The target is the tail terminator protein.

Target sequence: MSWPDIEKALTKAHREDTGVQTGTKVPDNVETLQKFVRISRGPGSDDMITDSPTVDVECFSTDYGTAAALAEAVRQWFHALNGRKVNGVLVDRVRTAVAPAWVDYRNPGTNRFVASYALEHRQSD

Starting binder sequence: SEAEERQLRRLGITDEDRRAIRRPRKMPPKQFRRLVRIFRRHAPRNARAIRQMERFYRRAQGGSRPQIRALRFLFRRLLERLADQ

Predicted structure:
């Protein structure tokens, strides 16, 4: 099973489960969106020889409280992936690597919470 | 970008600091504390993220790859914010 497809699988699953607009890139019009979630594979590093890469999540809203609640809902959604197949890969365990934290965004009036989740998976048949 | 690099230098974040962030386990405590002061001064709204970064720095001294990656993640997000000011 190819690891590069996990971003698309997670964004699709999250959109289908929650109805929240979800993608791998932040749209240019994010400041007009009540809710948006970016899911991306965490950056590679020099120490990635034998690795369980993290998944980076950014949650956006025009309202601070809404962004915070969205970030927590996404965290719970990730932890609920335990035992679920995503794109044919069984997600074995999810751990919060970086809990949601507000880090402002350049677009005025946009609130952003950033987080990072570690996923463990089993090999597919 | 060149403009983002100039902005970071104006704030006191050197090219050496930017390179050290790629290997944050080896960053001396005095360098880390100086960078934290810069983040607190210029990104005060991000205090919670900065506190998490401090916790990850302490944990990363044990060599744990997940803690090192978490520290690098927060460093990058905070640097991006400062560079856009």

All structures and binding outcomes here are computed predictions, and none has been measured in an experiment.

## Trial 1

What happens when the binder's Arg81, in helix 5, changes to Ser?

Predicted binding is greatly improved, and this variant becomes the running best. Arg81 lies against target Asp104 in a salt bridge, whereas Ser hydrogen-bonds to the same residue. A small polar side chain may fit beside this target loop more easily than a long charged one.

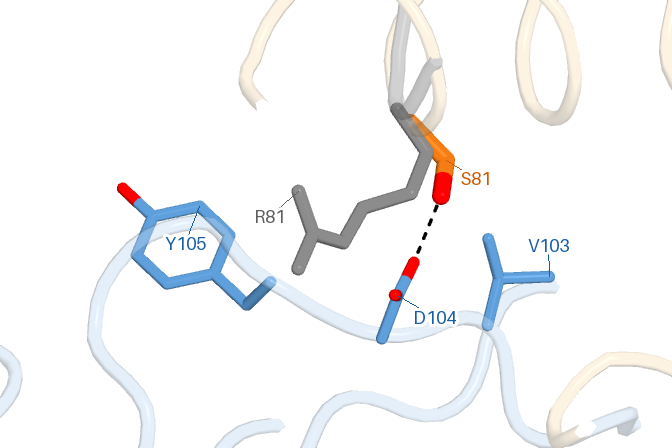
Arg81 to Ser beside target Val103, Asp104 and Tyr105, with the old side chain gray, the new one orange and target residues blue. In every panel, a dashed line is a polar contact in that particular model; some don't hold up in repeat predictions, and the text doesn't count them.

## Trial 2

How does the binder respond to Glu5 to Arg in helix 1, with Ile68 to Pro and Arg77 to Asn in helix 5?

Predicted binding is essentially unchanged, so the running best stays. Positions 5 and 68 make no lasting target contact. Asn77 still touches target Val114 but gives up both a salt bridge to Glu58 and proximity to the like-charged Arg38 and Arg112. Lost attraction and relieved repulsion may cancel.

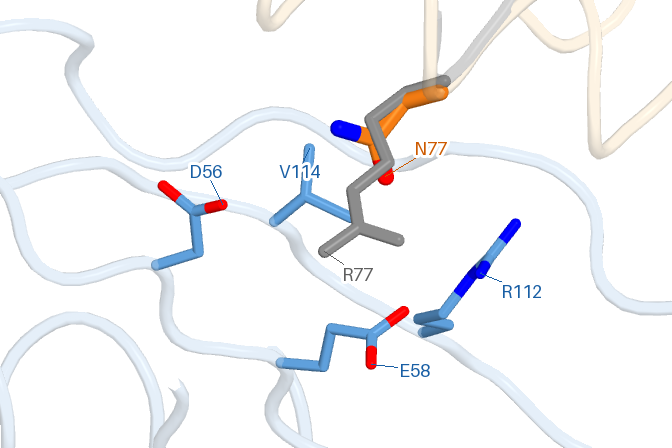
Arg77 to Asn, with target Asp56, Glu58, Arg112 and Val114.

## Trial 3

What follows from Arg25 to His in a binder loop, plus Arg69 to Phe and Arg72 to Glu in helix 5?

The set is predicted to be harmful and is dropped. Position 25 stays off the interface, Phe69 trades proximity to target Arg95 for packing against Thr54, and Glu72 reaches target Pro43. These apparent gains do not explain the decline.

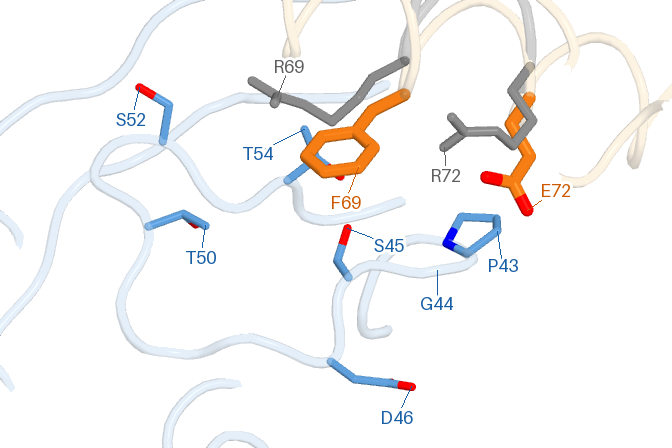
Arg69 to Phe and Arg72 to Glu, near target Pro43, Gly44 and Thr54.

## Trial 4

What is the effect of Arg48 to Ala in binder helix 4 and Pro66 to Ala in helix 5?

They are predicted to stabilize the complex, and both carry forward. Position 48 loses a faint contact with target Pro100, while Ala66 grazes target Arg95. Alanine may support both helices, since the contacts explain little: binder Asn46 and Ser81 even lose hydrogen bonding to target Asp104.

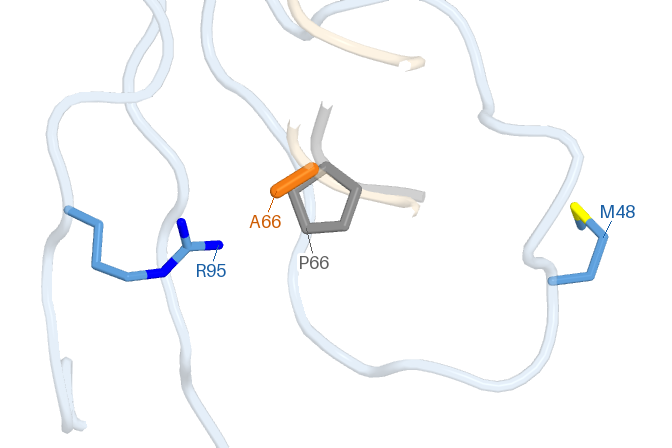
Pro66 to Ala, with target Met48 and Arg95.

## Trial 5

Does Phe56 to Arg, in binder helix 4, change the prediction?

It is predicted to be harmless but brings no gain and is not kept. Phe rests on target Val98, whereas Arg hydrogen-bonds to the backbone of target Ala97. The polar contact may compensate for the hydrophobic one.

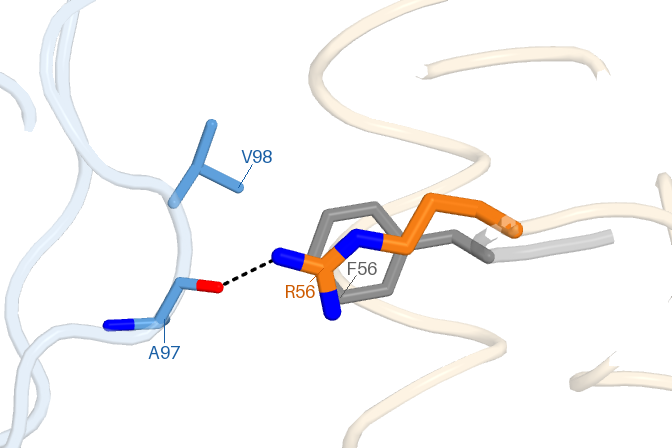
Phe56 to Arg, with target Ala97 and Val98.

## Trial 6

How do Phe73 to Tyr and Asp84 to Tyr, both in binder helix 5, fare?

Predicted binding is reduced, and neither is kept. Tyr73 preserves the ring's contacts with target Asp56, Val98 and Val114 through Ser116, adding a hydrogen bond to the Ala115 backbone. Tyr84 lies against target Tyr105 and Arg106 but loses the salt bridge to Arg106. That loss, or the cost of burying a hydroxyl at 73, could be responsible.

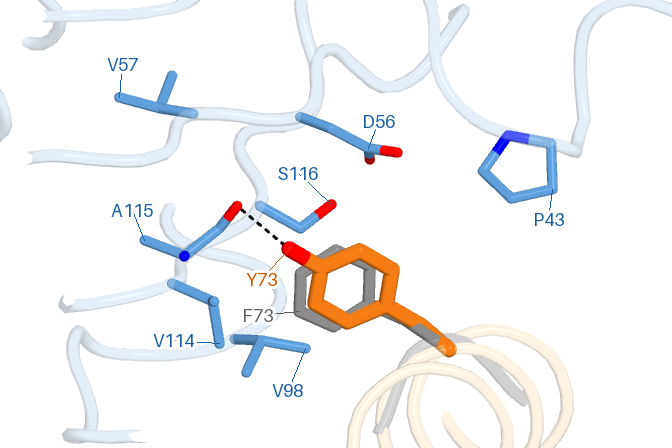
Phe73 to Tyr, among target Asp56, Val98, Val114, Ala115 and Ser116.

## Trial 7

What comes of Ala48 to Arg in binder helix 4 together with Arg69 to Asn in helix 5?

The pair is computed to be strongly unfavorable and is discarded. The restored Arg48 finds no stable target partner. Position 69 leaves target Ser45 and Arg95 and only brushes Pro43 and Gly44, while binder Arg77 stops packing against target Glu58. Looser packing may contribute, but neither substitution can be blamed alone.

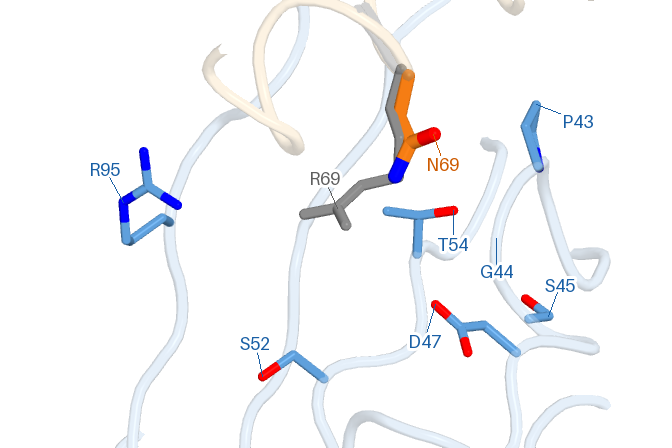
Arg69 to Asn, near target Pro43, Gly44, Ser45, Thr54 and Arg95.

## Trial 8

What if the binder takes Gln52 to Tyr in helix 4, with Ser81 to Asn and Asp84 to Gln in helix 5?

Predicted binding is sharply reduced, so the running best stands. Beforehand, Gln52 skims target Val98, Ala99 and Ala101, Ser81 skims target Val103 and Asp104, and Asp84 forms a salt bridge with target Arg106. The variant cannot be placed reliably on the target, leaving its contacts and the cause uncertain.

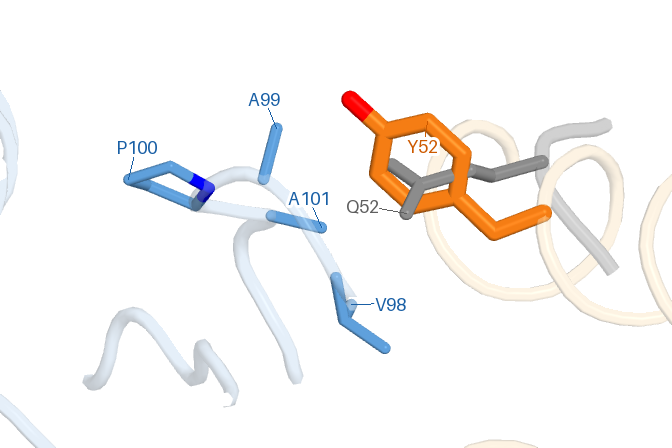
Gln52 to Tyr, with target Val98 through Ala101.

## Trial 9

Where do Gln52 to Ala and Phe56 to Ile in binder helix 4, plus Phe73 to Gln in helix 5, lead?

The combination is computed to be about neutral and is not adopted. Ala52 loses touch with the target, Ile56 still meets target Val98, and Gln73 retains only target Asp56 from the ring's broad footprint. New packing elsewhere, including binder Ala70 on target Ala97 and binder Leu78 on target Val103, may compensate.

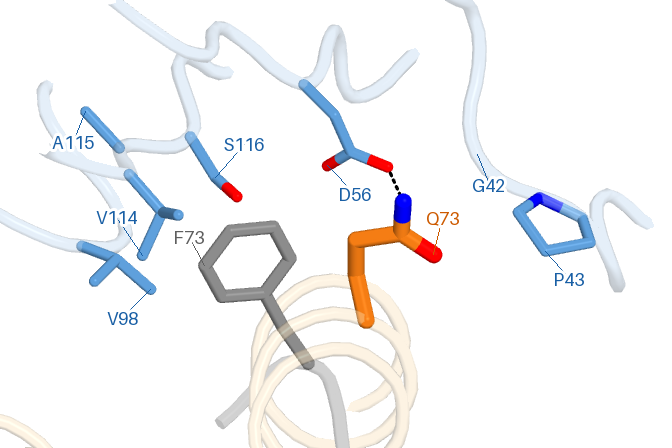
Phe73 to Gln, with target Asp56, Val98 and Val114 through Ser116.

## Trial 10

How does the binder do with Arg45 to Tyr in a loop, Gln52 to Ile in helix 4 and Asp84 to Trp in helix 5?

These substitutions are predicted to destabilize the complex and are left behind. Tyr45 keeps the contact with target Trp102, and Ile52 just reaches target Ala101. Trp84 spreads over target Tyr105, Arg106 and Arg112 but forfeits the Arg106 salt bridge. As in trial 6, an aromatic ring may be a poor exchange for that charge pair.

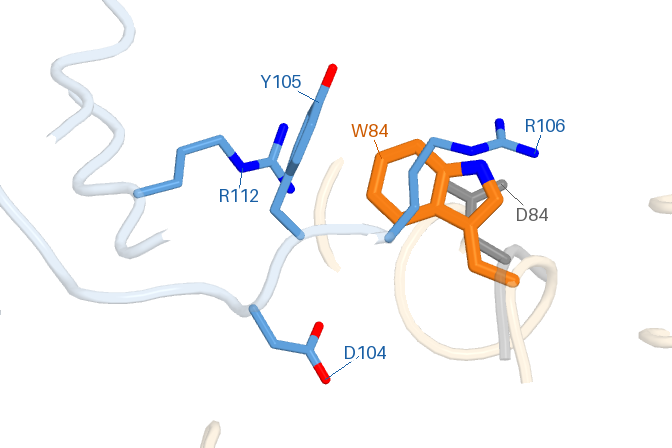
Asp84 to Trp, with target Asp104, Tyr105, Arg106 and Arg112.

## Trial 11

What does Arg77 to Leu, in binder helix 5, do?

It reduces predicted binding, and the running best is retained. Leu keeps the contact with target Val114 and avoids repulsion from Arg38 and Arg112, but cannot form arginine's salt bridges with target Asp56 and Glu58. In this setting, those bridges seem to outweigh the repulsion.

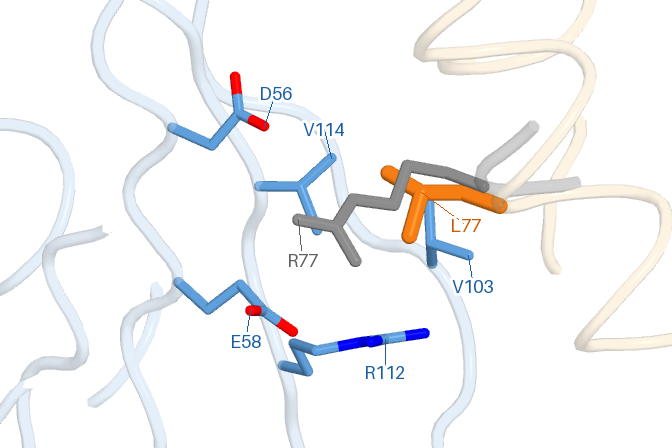
Arg77 to Leu, with target Asp56, Glu58, Arg112 and Val114.

## Trial 12

What results from Arg45 to Asn in a binder loop, alongside Arg65 to Tyr and Ser81 to His in helix 5?

The set is predicted to be very harmful and is dropped. In the running best, Arg45 leans on target Trp102, Arg65 grazes target Asp47, and Ser81 sits lightly against target Val103 and Asp104. Histidine might crowd that last site, but no dependable arrangement of the new complex emerges to show it.

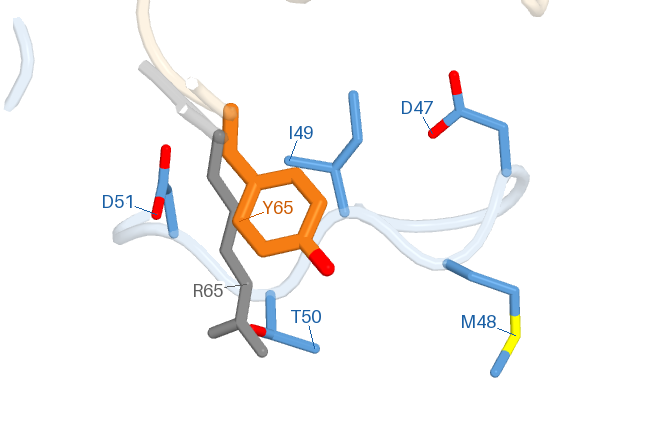
Arg65 to Tyr, with target Asp47 through Asp51.

## Trial 13

How does Leu74 to Phe, in binder helix 5, affect the complex?

It is predicted to destabilize it greatly, so Leu stays. Leu sits against target Val98, and Phe touches both Val98 and Ala101. Although the contact remains hydrophobic, the larger, stiffer ring may keep the helix from settling onto this target strand.

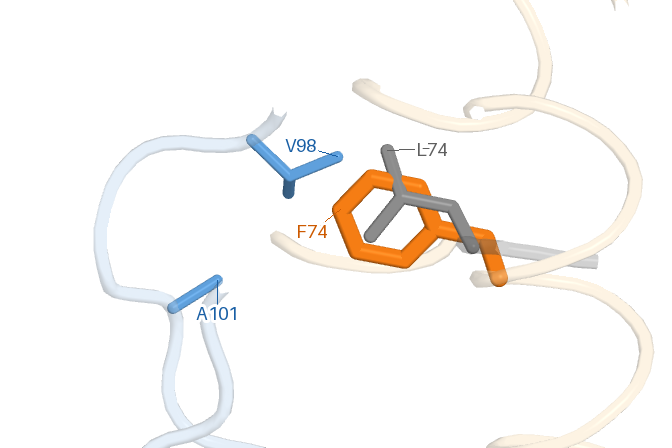
Leu74 to Phe, with target Val98 and Ala101.

## Trial 14

What happens with Phe56 to Ala in binder helix 4, plus Arg69 to Asn and Arg77 to Leu in helix 5?

Predicted binding is improved, and all three enter the running best. The binder shifts on the target, and position 56 releases target Val98. Asn69 hydrogen-bonds to target Thr54, Leu77 rests on target Val114, and both shed positive charges that lay near target arginines. Binder Gln67 gains a hydrogen bond to the target's Ala97 backbone, while binder Asp84 loses its salt bridge.

Asn69 and Leu77 each appear in an earlier setback, so the shifted arrangement, perhaps allowed by the smaller Ala56, may be what suits them.

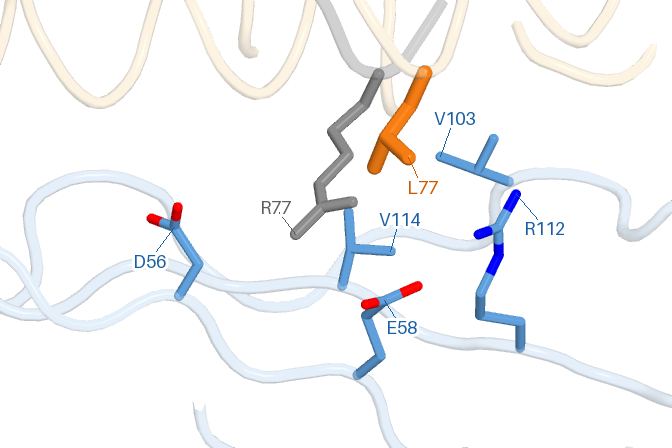
Arg77 to Leu, near target Asp56, Glu58, Val103, Arg112 and Val114.

## Trial 15

What do Asn46 to Met in a binder loop and Ala70 to Thr in helix 5 bring?

They are computed to be highly unfavorable, and neither is kept. Met46 lies along target Trp102 through Asp104 but loses asparagine's hydrogen bonds to the Asp104 backbone and side chain. Thr70 presses on target Val98, which Ala only brushes, and binder Gln67 and Asn69 lose their hydrogen bonds to the target. Lost polar anchoring and added bulk are both plausible causes.

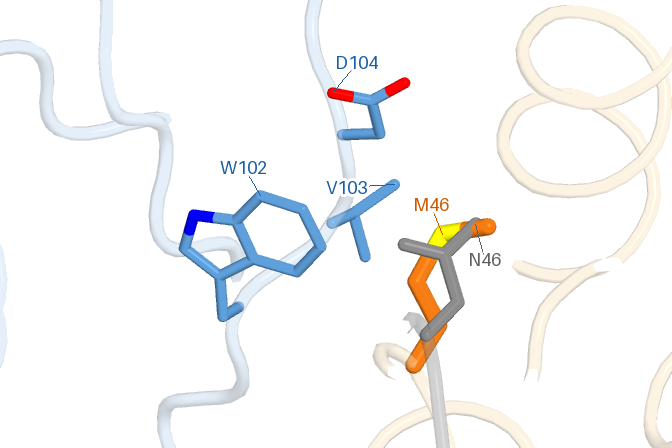
Asn46 to Met, with target Trp102, Val103 and Asp104.

## Trial 16

How does Asn69 to Met, in binder helix 5, compare with the running best?

Predicted binding is about the same, and Asn stays. Met gives up the hydrogen bond to target Thr54 but nestles against both Thr54 and Gly44, apparently an even trade.

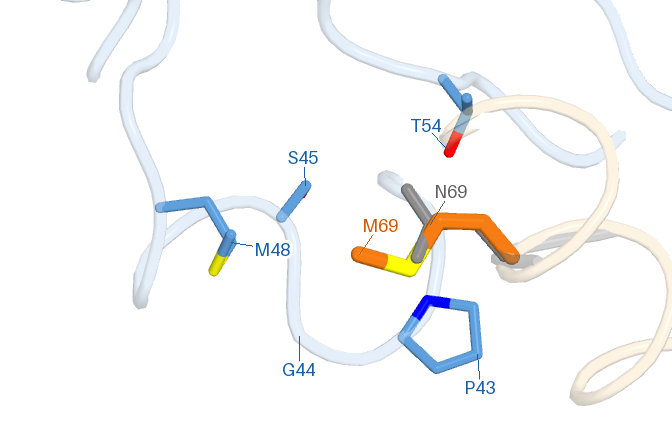
Asn69 to Met, near target Gly44 and Thr54.

## Trial 17

What is the outcome of His42 to Tyr, Ala48 to Glu and Arg72 to Phe, in binder helices 3, 4 and 5 respectively?

Together they are predicted to be harmless, without displacing the running best. Position 42 stays clear of the target, Glu48 firms up a light contact with target Ala101, and Phe72 covers target Pro43 as Arg does. That proline seems to accept either side chain.

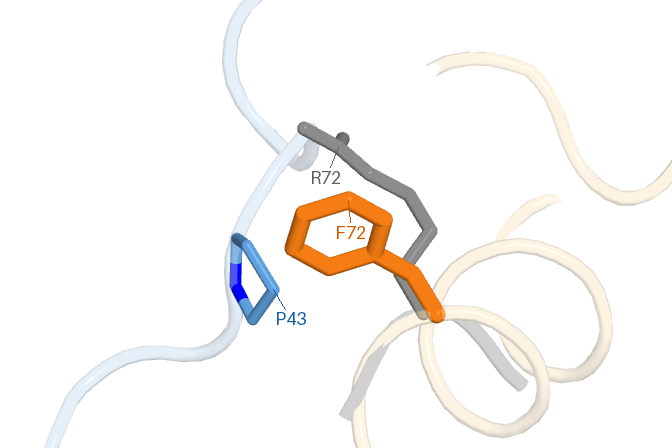
Arg72 to Phe, with target Pro43.

## What the target wants

The overall best comes from trial 14, with predicted binding greatly improved over the start. It carries Arg48 to Ala, Phe56 to Ala, Pro66 to Ala, Arg69 to Asn, Arg77 to Leu and Arg81 to Ser.

Final binder sequence: SEAEERQLRRLGITDEDRRAIRRPRKMPPKQFRRLVRIFRRHAPRNAAAIRQMERAYRRAQGGSRAQINALRFLFRLLLESLADQ

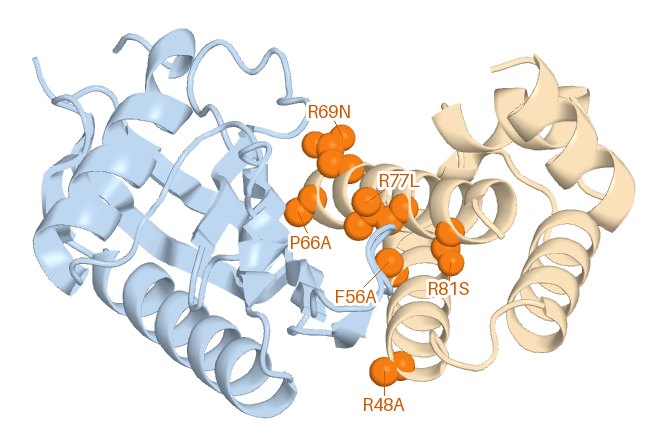
The final complex, with the target pale blue, the binder pale orange and side chains that differ from the start as orange spheres.

The predictions favor a hydrophobic face on binder helix 5 against the target's strands: Phe73 on target Asp56 and Val114, Leu74 on target Val98, and Leu77 on target Val114. Leu77 is favored only alongside Ala56 and Asn69, and Gln is tolerated at 73 in one combination.

Around this face, they favor polar partners for target Asp104, namely Arg45, Asn46 and a small Ser81. Binder position 69 accepts Asn or Met against target Thr54, and position 72 accepts Arg or Phe against target Pro43.

The clearest substitution to avoid is Leu74 to Phe. With less certainty, because the changes come in groups, the predictions also disfavor aromatic residues at binder position 84, larger residues at 81, and Met46 paired with Thr70.